# Fitting an antibody to bacterial acylphosphatase

Target, a bacterial acylphosphatase: MTDVHHETIIFSGHVQGVGFRYSTLQIAKEFEVAGFVRNLPDGRVHVEVEGRADEIEAFVAMIHERMHGLVRKTERSSDRRPRQFTGFMIR

Starting antibody Fv: VH: EVQLVESGAEVKKPGSSVKVSCKASGYTFSDYFMHWVRQAPGQGLEWMGGIIIGLGRAYYAQKFQGRVTITADESTSTAYMELSSLRSEDTAVYYCARNGENPDVKFDVWGQGTTVTVSS VL: QSALTQPASVSGSLGQSVTISCTGTSSDVGGHLLVSWYQQHPGKAPNLMIYEDKRASGVSNRFSGSKSGNTASLTISGLQAEDEADYYCSSIVDIGNFVFGGGTKLTVL

Predicted starting complex, target first:
């Protein structure tokens, strides 16, 4: 049973009402990652993502690039655990 | 009560510019994305662009890039749309609309519309 | 040309149900895109009816939204005369960029 790298990521800024979830899903299709993106009631965006650590890093970097200054703060925490997601989706 | 009130009707000549205002009240103006949507007589709704008020960052539909300028004044809670090099095809009703909280596409409050007529 | 395609018109009789479709020109619309629906009576500003899978405040439960594949749908049950209007779908096509469908005229017979 093989553990994968997993991250919980919280994005703050002008991140709701701008197509952030849609764009994150499109970006996720370019990388070997699985998980979800959702809007939080407090105006933040929540991502759960699994995959190889280099794929997750590239995925997050692309989000920052494509969101171009909409993200004021990014909070990340990571662990290794058995795979829990199949595909990437909007919740 | 959340409200968007637009400036009055305009009659313009081809080649000139028009600037429509949209005054917001009843909410924190700087927290929202303000959009401009037009509708020519007998035609559908056409998104022109919008502005993230708190950042002063505008986005434009490809069709209007270079002719439209969208701005906002936080001190008066007013957004503006200026369309230059007017043609007869720009005759339309111009709406401002607020994108609501939380979901990505939720134009929940609309201005009453500003009629712009372009004629020679 | 719009990235969202709607039929130009639909019709139904009082008390029946109708469905208005909104189909993306790419594979990403219905299954992945966030869609909202607007009703517009002649001479009036558009009015938000449905956003994603939820009804806007004050909107009758006769209106519902759904998605399947690349198509979003607005269903109006128990048609009433007041439902006669133009209907538009809207979605995002890139960060900060929005689009409307071409609109559908609903006639109540």
């Amino acid at each position: 049973m093989t553990d994968v790298h997993h991250e919980t990521i919280i994005f703050s800024g002008h991140v709701q009402g701008v197509g952030f979830r849609y764009s994150t899903l499109q970006i996720a299709k370019e990388f070997e990652v699985a998980g979800f993106v959702r809007n939080l009631p407090d105006g933040r965006v929540h991502v759960e993502v699994e995959g190889r650590a280099d794929e997750i890093e590239a995925f997050v970097a692309m989000i920052h690039e494509r969101m171009h200054g909409l993200v004021r703060k990014t909070e990340r925490s990571s662990d290794r655990r058995p795979r829990q997601f199949t595909g990437f989706m909007i919740r | 009560e959340v409200q968007l009130v637009e400036s009055g009707a305009e009659v313009k000549k081809p080649g000139s510019s028009v600037k429509v205002s949209c005054k917001a009240s009843g909410y924190t103006f700087s927290d929202y994305f303000m959009h401009w949507v037009r509708q020519a007589p007998g035609q559908g709704l056409e998104w022109m662009g919008g502005i993230i008020i708190g950042l002063g960052r505008a986005y434009y539909a490809q069709k209007f890039q270079g002719r439209v300028t969208i701005t906002a004044d936080e001190s008066t809670s007013t957004a503006y749309m200026e369309l230059s090099s007017l043609r007869s095809e720009d005759t339309a009703v111009y709406y401002c609309a607020r994108n609501g909280e939380n979901p990505d596409v939720k134009f929940d409050v609309w201005g009453q519309g500003t009629t712009v007529t372009v004629s020679s | 040309q719009s990235a969202l395609t709607q039929p130009a018109s639909v019709s139904g009789s009082l008390g029946q149900s109708v469905t208005i479709s909104c189909t993306g020109t790419s594979s990403d619309v219905g299954g992945h895109l966030l869609v909202s629906w607007y009703q517009q009576h002649p001479g009036k500003a558009p009015n938000l009816m449905i956003y994603e899978d939820k009804r806007a405040s004050g909107v009758s439960n006769r209106f519902s939204g759904s998605k399947s594949g690349n198509t979003a749908s607005l269903t109006i049950s128990g048609l009433q005369a007041e439902d006669e209007a133009d209907y538009y779908c809207s979605s995002i096509v890139d960060i900060g960029n929005f689009v409307f469908g071409g609109g559908t005229k609903l006639t109540v017979l």

The site includes the target's His14 to Gly19 loop, the helix that follows, and patches around Asn39, Met67 and Ile90. Antibody residues carry H: or L: for the heavy or light chain and are numbered sequentially along each; target residues have no prefix. All structures and effects on binding here are computed, not measured.

## The CDR3 loops and their neighbors

L:Ile95 rests against Val18, Gly19, Met67 and Leu70. What does L:Ile95 to Tyr do to affinity?

Result: It sharply lowers predicted affinity. The mutant cannot be placed reliably on the target, possibly because the ring is too bulky for this hydrophobic patch. The starting design remains the current lead.

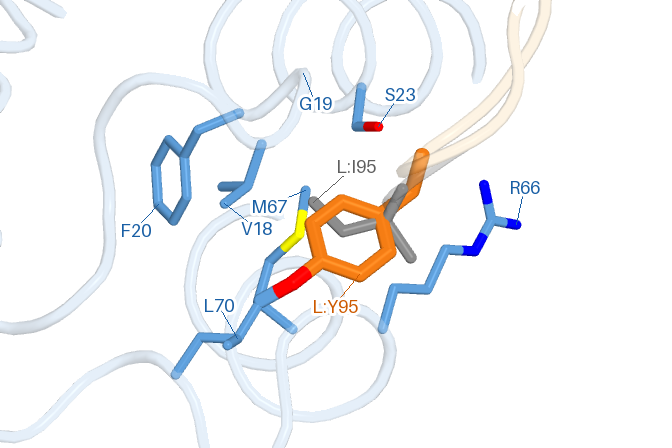
L:Ile95 to Tyr, with the old side chain gray, the new one orange, and target residues including Val18, Met67 and Leu70 blue. The close-ups each come from a single predicted structure, whose polar contacts are dashed; the text follows the consensus of the predictions, so the two can differ.

L:Leu33 has no stable contact, while L:Gly96 makes a backbone-to-backbone hydrogen bond with Val18. If we swap in L:Leu33 to Asp and L:Gly96 to Met, does the binder hold on differently?

Result: Not really; predicted binding is about the same, and neither is kept. The aspartate grazes Ile90. The methionine lies against Val18 and retains the bond, which needs no particular side chain. Packing gains and losses elsewhere may cancel.

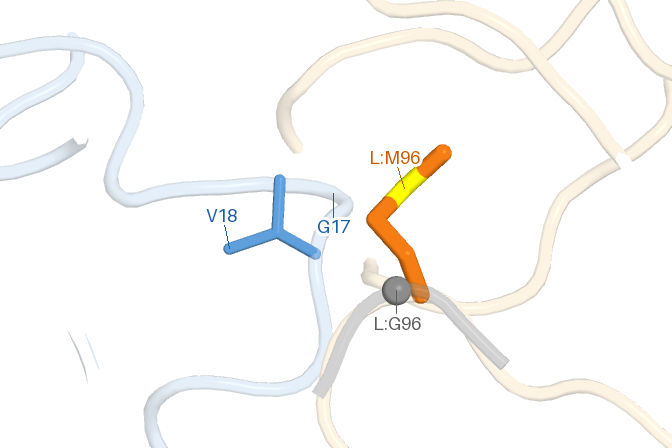
L:Gly96 to Met, beside Gly17 and Val18.

H:Pro103 lightly touches Gly17, Arg21 and Asn39. How does H:Pro103 to Gly change affinity?

Result: It is predicted to raise it, and this mutant becomes the current lead. Glycine makes the same light contacts, but H:Asn102 gains a backbone hydrogen bond to Gln16 and H:Asp104 bonds to Asn39, while H:Asn99 loses its bond to Gly17. Removing proline's rigid ring may let the loop settle better.

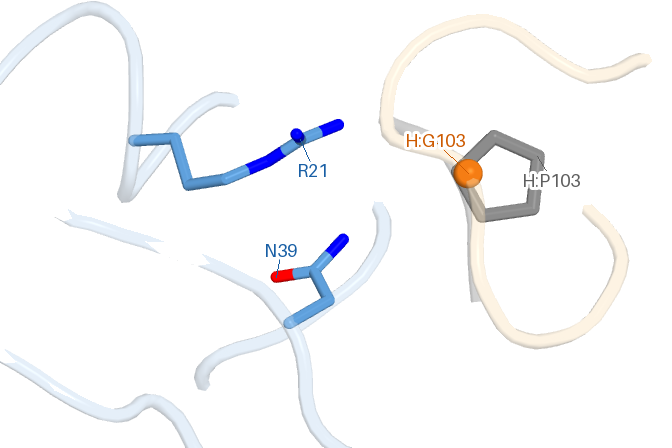
H:Pro103 to Gly, beside Arg21 and Asn39.

H:Gly100 makes no lasting contact. What does H:Gly100 to Asn do to affinity?

Result: It leaves computed affinity essentially unchanged and is not kept. The asparagine only brushes Gly17. H:Asn99 regains its Gly17 bond and L:His32 meets Met89, but H:Asp104 loses its Asn39 bond, apparently an even trade.

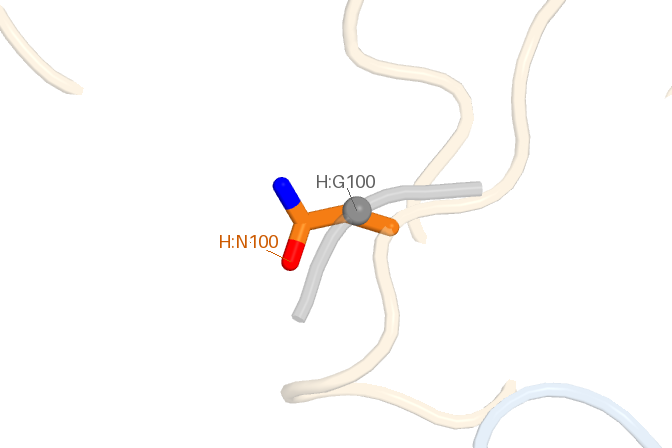
H:Gly100 to Asn, with no target residue close enough to draw.

## The flanks of the site

H:Arg57 hydrogen-bonds to the His68 backbone; L:His32 lies against Tyr22 and Leu25 and bonds to Gln26. With H:Arg57 to Phe and L:His32 to Lys, does the binder's hold change?

Result: Yes, its modelled hold weakens, and both are dropped. The phenylalanine rests on Gly69 and Leu70, and the lysine on Ile90. Losing the hydrogen bonds may explain the decline, though neither replacement can be singled out.

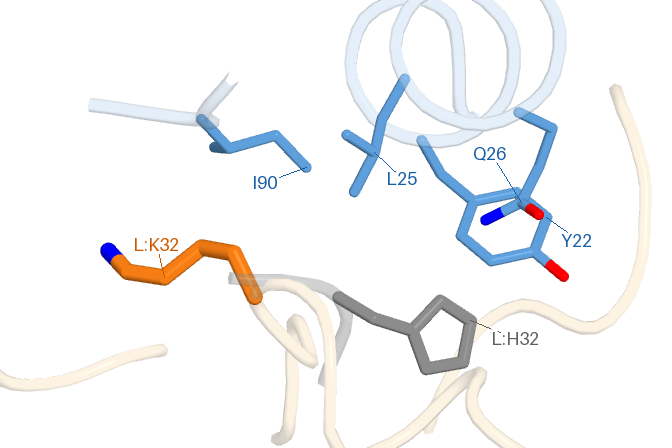
L:His32 to Lys, with Tyr22, Leu25, Gln26 and Ile90.

H:Phe107 has no consistent contact, and L:His32 still meets Tyr22, Leu25 and Gln26. How do H:Phe107 to Trp and L:His32 to Asp change affinity?

Result: They raise predicted affinity, and both enter the current lead. The aspartate keeps histidine's contacts and adds a salt bridge to Lys29, while H:Asp104 loses its Asn39 bond. The new charge pair is a plausible cause, but the tryptophan, though still off the target, could contribute indirectly.

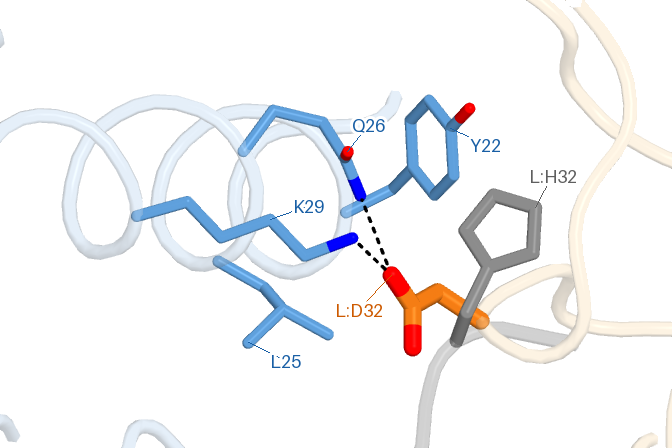
L:His32 to Asp, with Tyr22, Leu25, Gln26 and Lys29.

## Around the target's Val18 loop

H:Asn102 has a backbone hydrogen bond with Gln16. What does H:Asn102 to Asp do to affinity?

Result: It leaves predicted affinity about level, so the current lead stands. The aspartate only skims Gln16 and Asn39, suggesting that this bond is not crucial by itself.

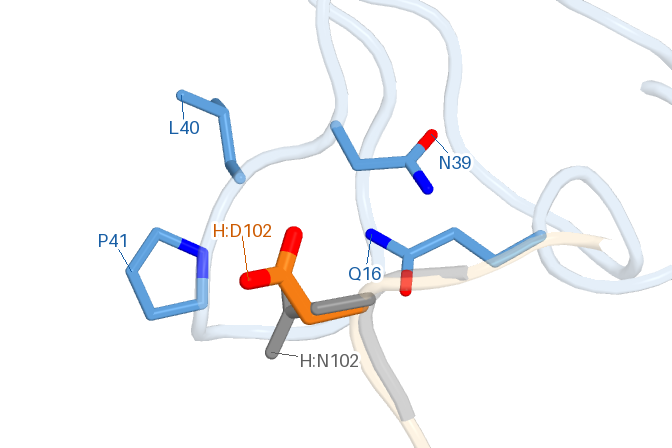
H:Asn102 to Asp, near Gln16, Asn39, Leu40 and Pro41.

L:Asp28 grazes Tyr22, and L:Ile95 sits among Val18, Gly19, Met67 and Leu70. If we swap in L:Asp28 to Asn and L:Ile95 to Ala, does the binder hold on differently?

Result: Yes, it is predicted to hold less well, and neither is kept. The asparagine still grazes Tyr22, but alanine reaches only Met67. Lost hydrophobic packing is the likelier cause, although the replacements are not tested separately.

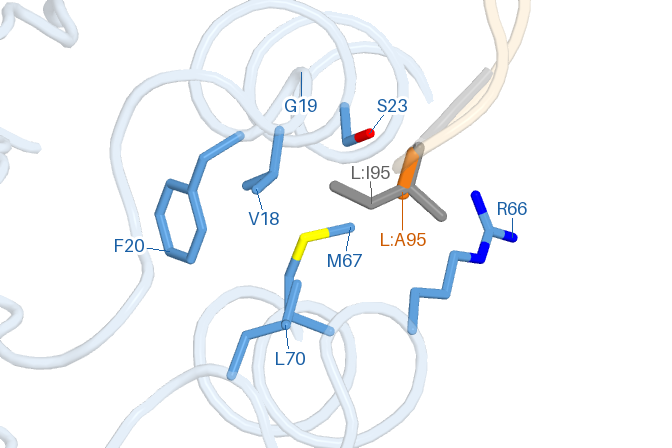
L:Ile95 to Ala, with Val18, Gly19, Met67 and Leu70.

H:Gly103 brushes Gly17, Arg21 and Asn39. How does the reversal, H:Gly103 to Pro, change affinity?

Result: It lowers computed affinity, so glycine stays. Proline faintly touches Arg21 and Asn39, H:Asn102 trades its Gln16 bond for one to Asn39, and H:Asn99 bonds to Gly17 again. Both directions favor glycine, probably through loop shape more than any single bond.

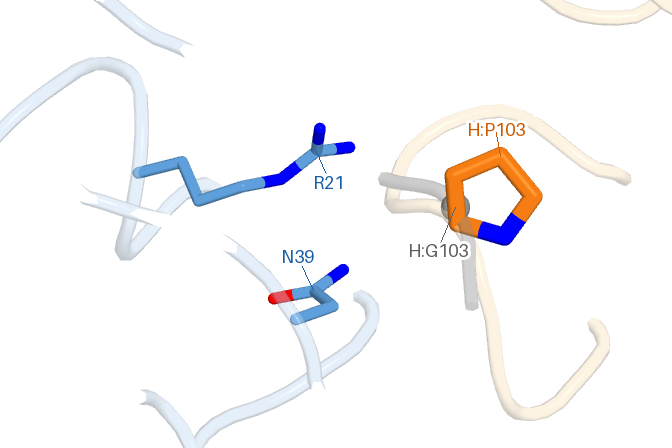
H:Gly103 to Pro, beside Arg21 and Asn39.

L:Asp94 makes slight contact with Val18 and Tyr22. What does L:Asp94 to Gly do to affinity?

Result: It raises predicted affinity and joins the current lead. Glycine only skims Val18, Tyr22 and Ser23, but its neighbors shift: L:Ile92 trades Tyr22 for Val18, and L:Ile95 trades Val18 for Ser23. H:Asp104 also leaves Gly19. Added flexibility, or removal of an unpaired charge, may help the loop seat.

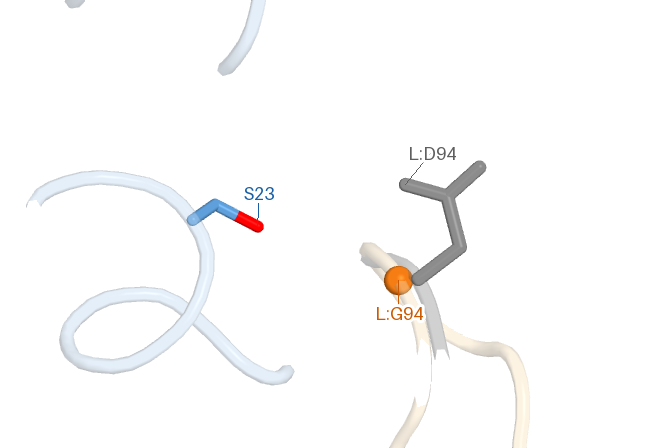
L:Asp94 to Gly, near Ser23.

## Along the Tyr22 helix

L:Leu33 now leans on Tyr22, and L:Gly94 skims Val18, Tyr22 and Ser23. With L:Leu33 to Val and L:Gly94 to Thr, does the binder's hold change?

Result: Yes, its modelled hold loosens, and both are discarded. Valine scarcely reaches Tyr22, threonine makes no stable contact, and L:Asp32 loses its Tyr22 packing and Gln26 bond. L:Ile92 moves from Val18 back to Tyr22. Either beta-branched residue may unsettle the light-chain loops, outweighing extra packing by H:Asp104.

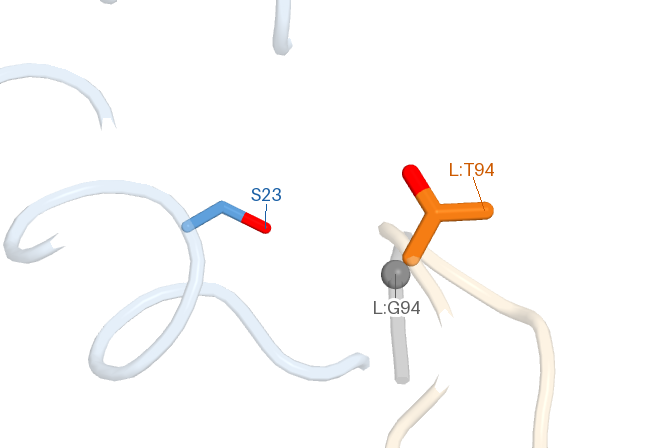
L:Gly94 to Thr, near Ser23.

L:Asp32 touches Tyr22 and Leu25, bonds to Gln26 and pairs with Lys29. How does L:Asp32 to Trp change affinity?

Result: It is expected to lower it, so aspartate stays. Tryptophan keeps only the Tyr22 contact, and L:Ile92 again moves from Val18 to Tyr22. A large ring seems a poor substitute for the salt bridge and hydrogen bond.

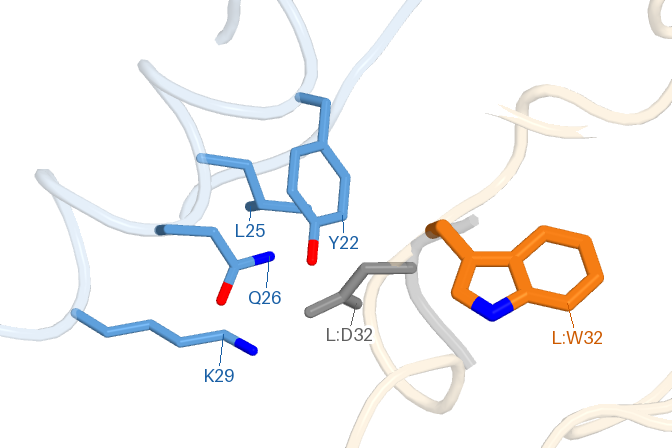
L:Asp32 to Trp, with Tyr22, Leu25, Gln26 and Lys29.

## CDR-H2 and the light-chain loops

H:Arg57 bonds to the His68 backbone and rests on Gly69, while H:Tyr59 grazes Leu70. What do H:Arg57 to Tyr and H:Tyr59 to Leu do to affinity?

Result: They lower predicted affinity greatly and are dropped. Neither new residue keeps a steady contact. Arginine's long reach to the backbone may anchor this edge, though it is never replaced alone.

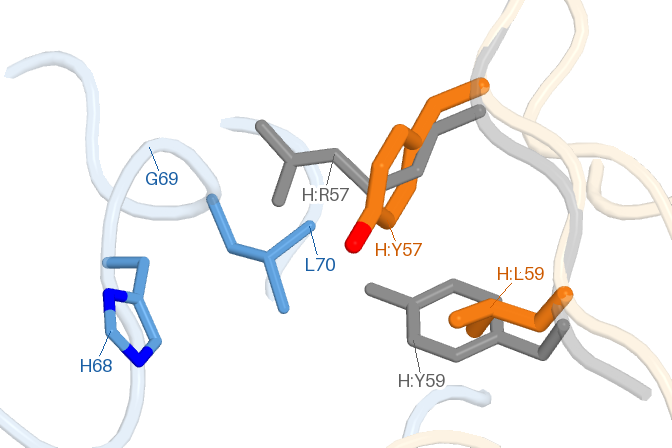
H:Arg57 to Tyr and H:Tyr59 to Leu, with His68, Gly69 and Leu70.

H:Gly54 just reaches His14, and L:Leu33 rests on Tyr22. If we swap in H:Gly54 to Gln and L:Leu33 to Phe, does the binder hold on differently?

Result: Yes, computed binding weakens, and the current lead stands. Glutamine packs against His14 and hydrogen-bonds to it, but phenylalanine loses Tyr22, L:Asp32 loses Tyr22 and its Gln26 bond, and L:Ile92 slips from Val18 to Tyr22. The light-chain disturbance may outweigh any gain at His14.

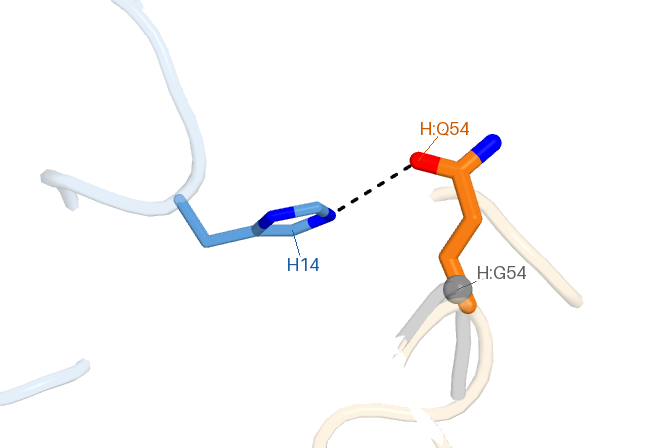
H:Gly54 to Gln, beside His14.

L:Ile92 sits against Val18 and Gly19. How does L:Ile92 to Leu change affinity?

Result: It lowers predicted affinity, so isoleucine stays. Leucine touches the same residues and H:Asp104 gains packing on Gly17, but L:Asp32 loses Tyr22 and its Gln26 bond. Moving the side chain's branch point may disturb the neighboring loop.

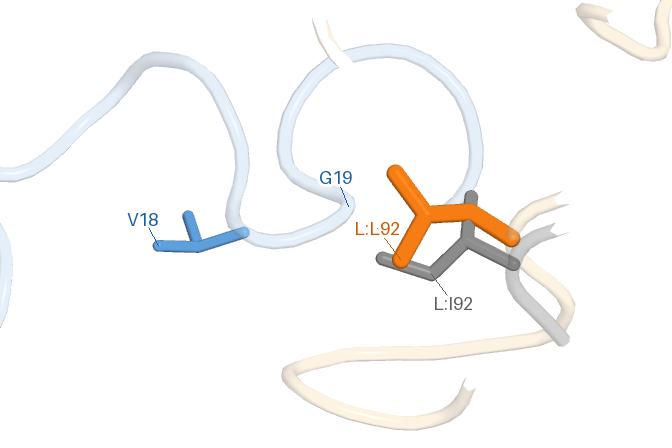
L:Ile92 to Leu, beside Val18 and Gly19.

## The whole interface

The best design carries H:Pro103 to Gly, H:Phe107 to Trp, L:His32 to Asp and L:Asp94 to Gly. It has a confidently modelled interface and is predicted to bind far better than the start.

Its sequence: VH: EVQLVESGAEVKKPGSSVKVSCKASGYTFSDYFMHWVRQAPGQGLEWMGGIIIGLGRAYYAQKFQGRVTITADESTSTAYMELSSLRSEDTAVYYCARNGENGDVKWDVWGQGTTVTVSS VL: QSALTQPASVSGSLGQSVTISCTGTSSDVGGDLLVSWYQQHPGKAPNLMIYEDKRASGVSNRFSGSKSGNTASLTISGLQAEDEADYYCSSIVGIGNFVFGGGTKLTVL

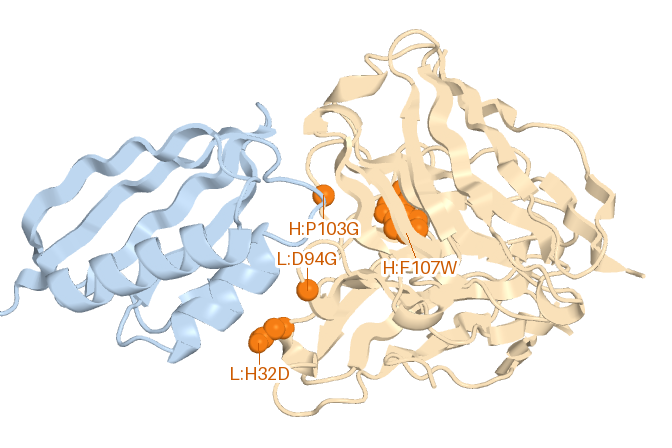
The final complex, with the target pale blue, the binder pale orange and the changed side chains as orange spheres.

What does this target want from a binder? The predictions favor isoleucine at L:92 and L:95, covering Val18, Gly19, Met67 and Leu70. They favor a small acidic residue at L:32, facing Gln26 and Lys29, with L:Leu33 on Tyr22. Glycine is preferred at H:103 and L:94, probably because it lets neighbors settle.

The model also retains H:Arg57 on the His68 backbone. Other contacts, at positions never varied, include salt bridges from H:Asp104 and L:Glu52 to Arg21, and hydrophobic cover of His14 and Val18 by H:Phe33, H:Ile52 and H:Leu55.

The predictions argue against tyrosine at L:95, leucine at L:92, tryptophan at L:32 and proline at H:103. Less certainly, since these come from paired replacements, they disfavor alanine at L:95, lysine at L:32, aromatics at H:57, threonine at L:94, and valine or phenylalanine at L:33.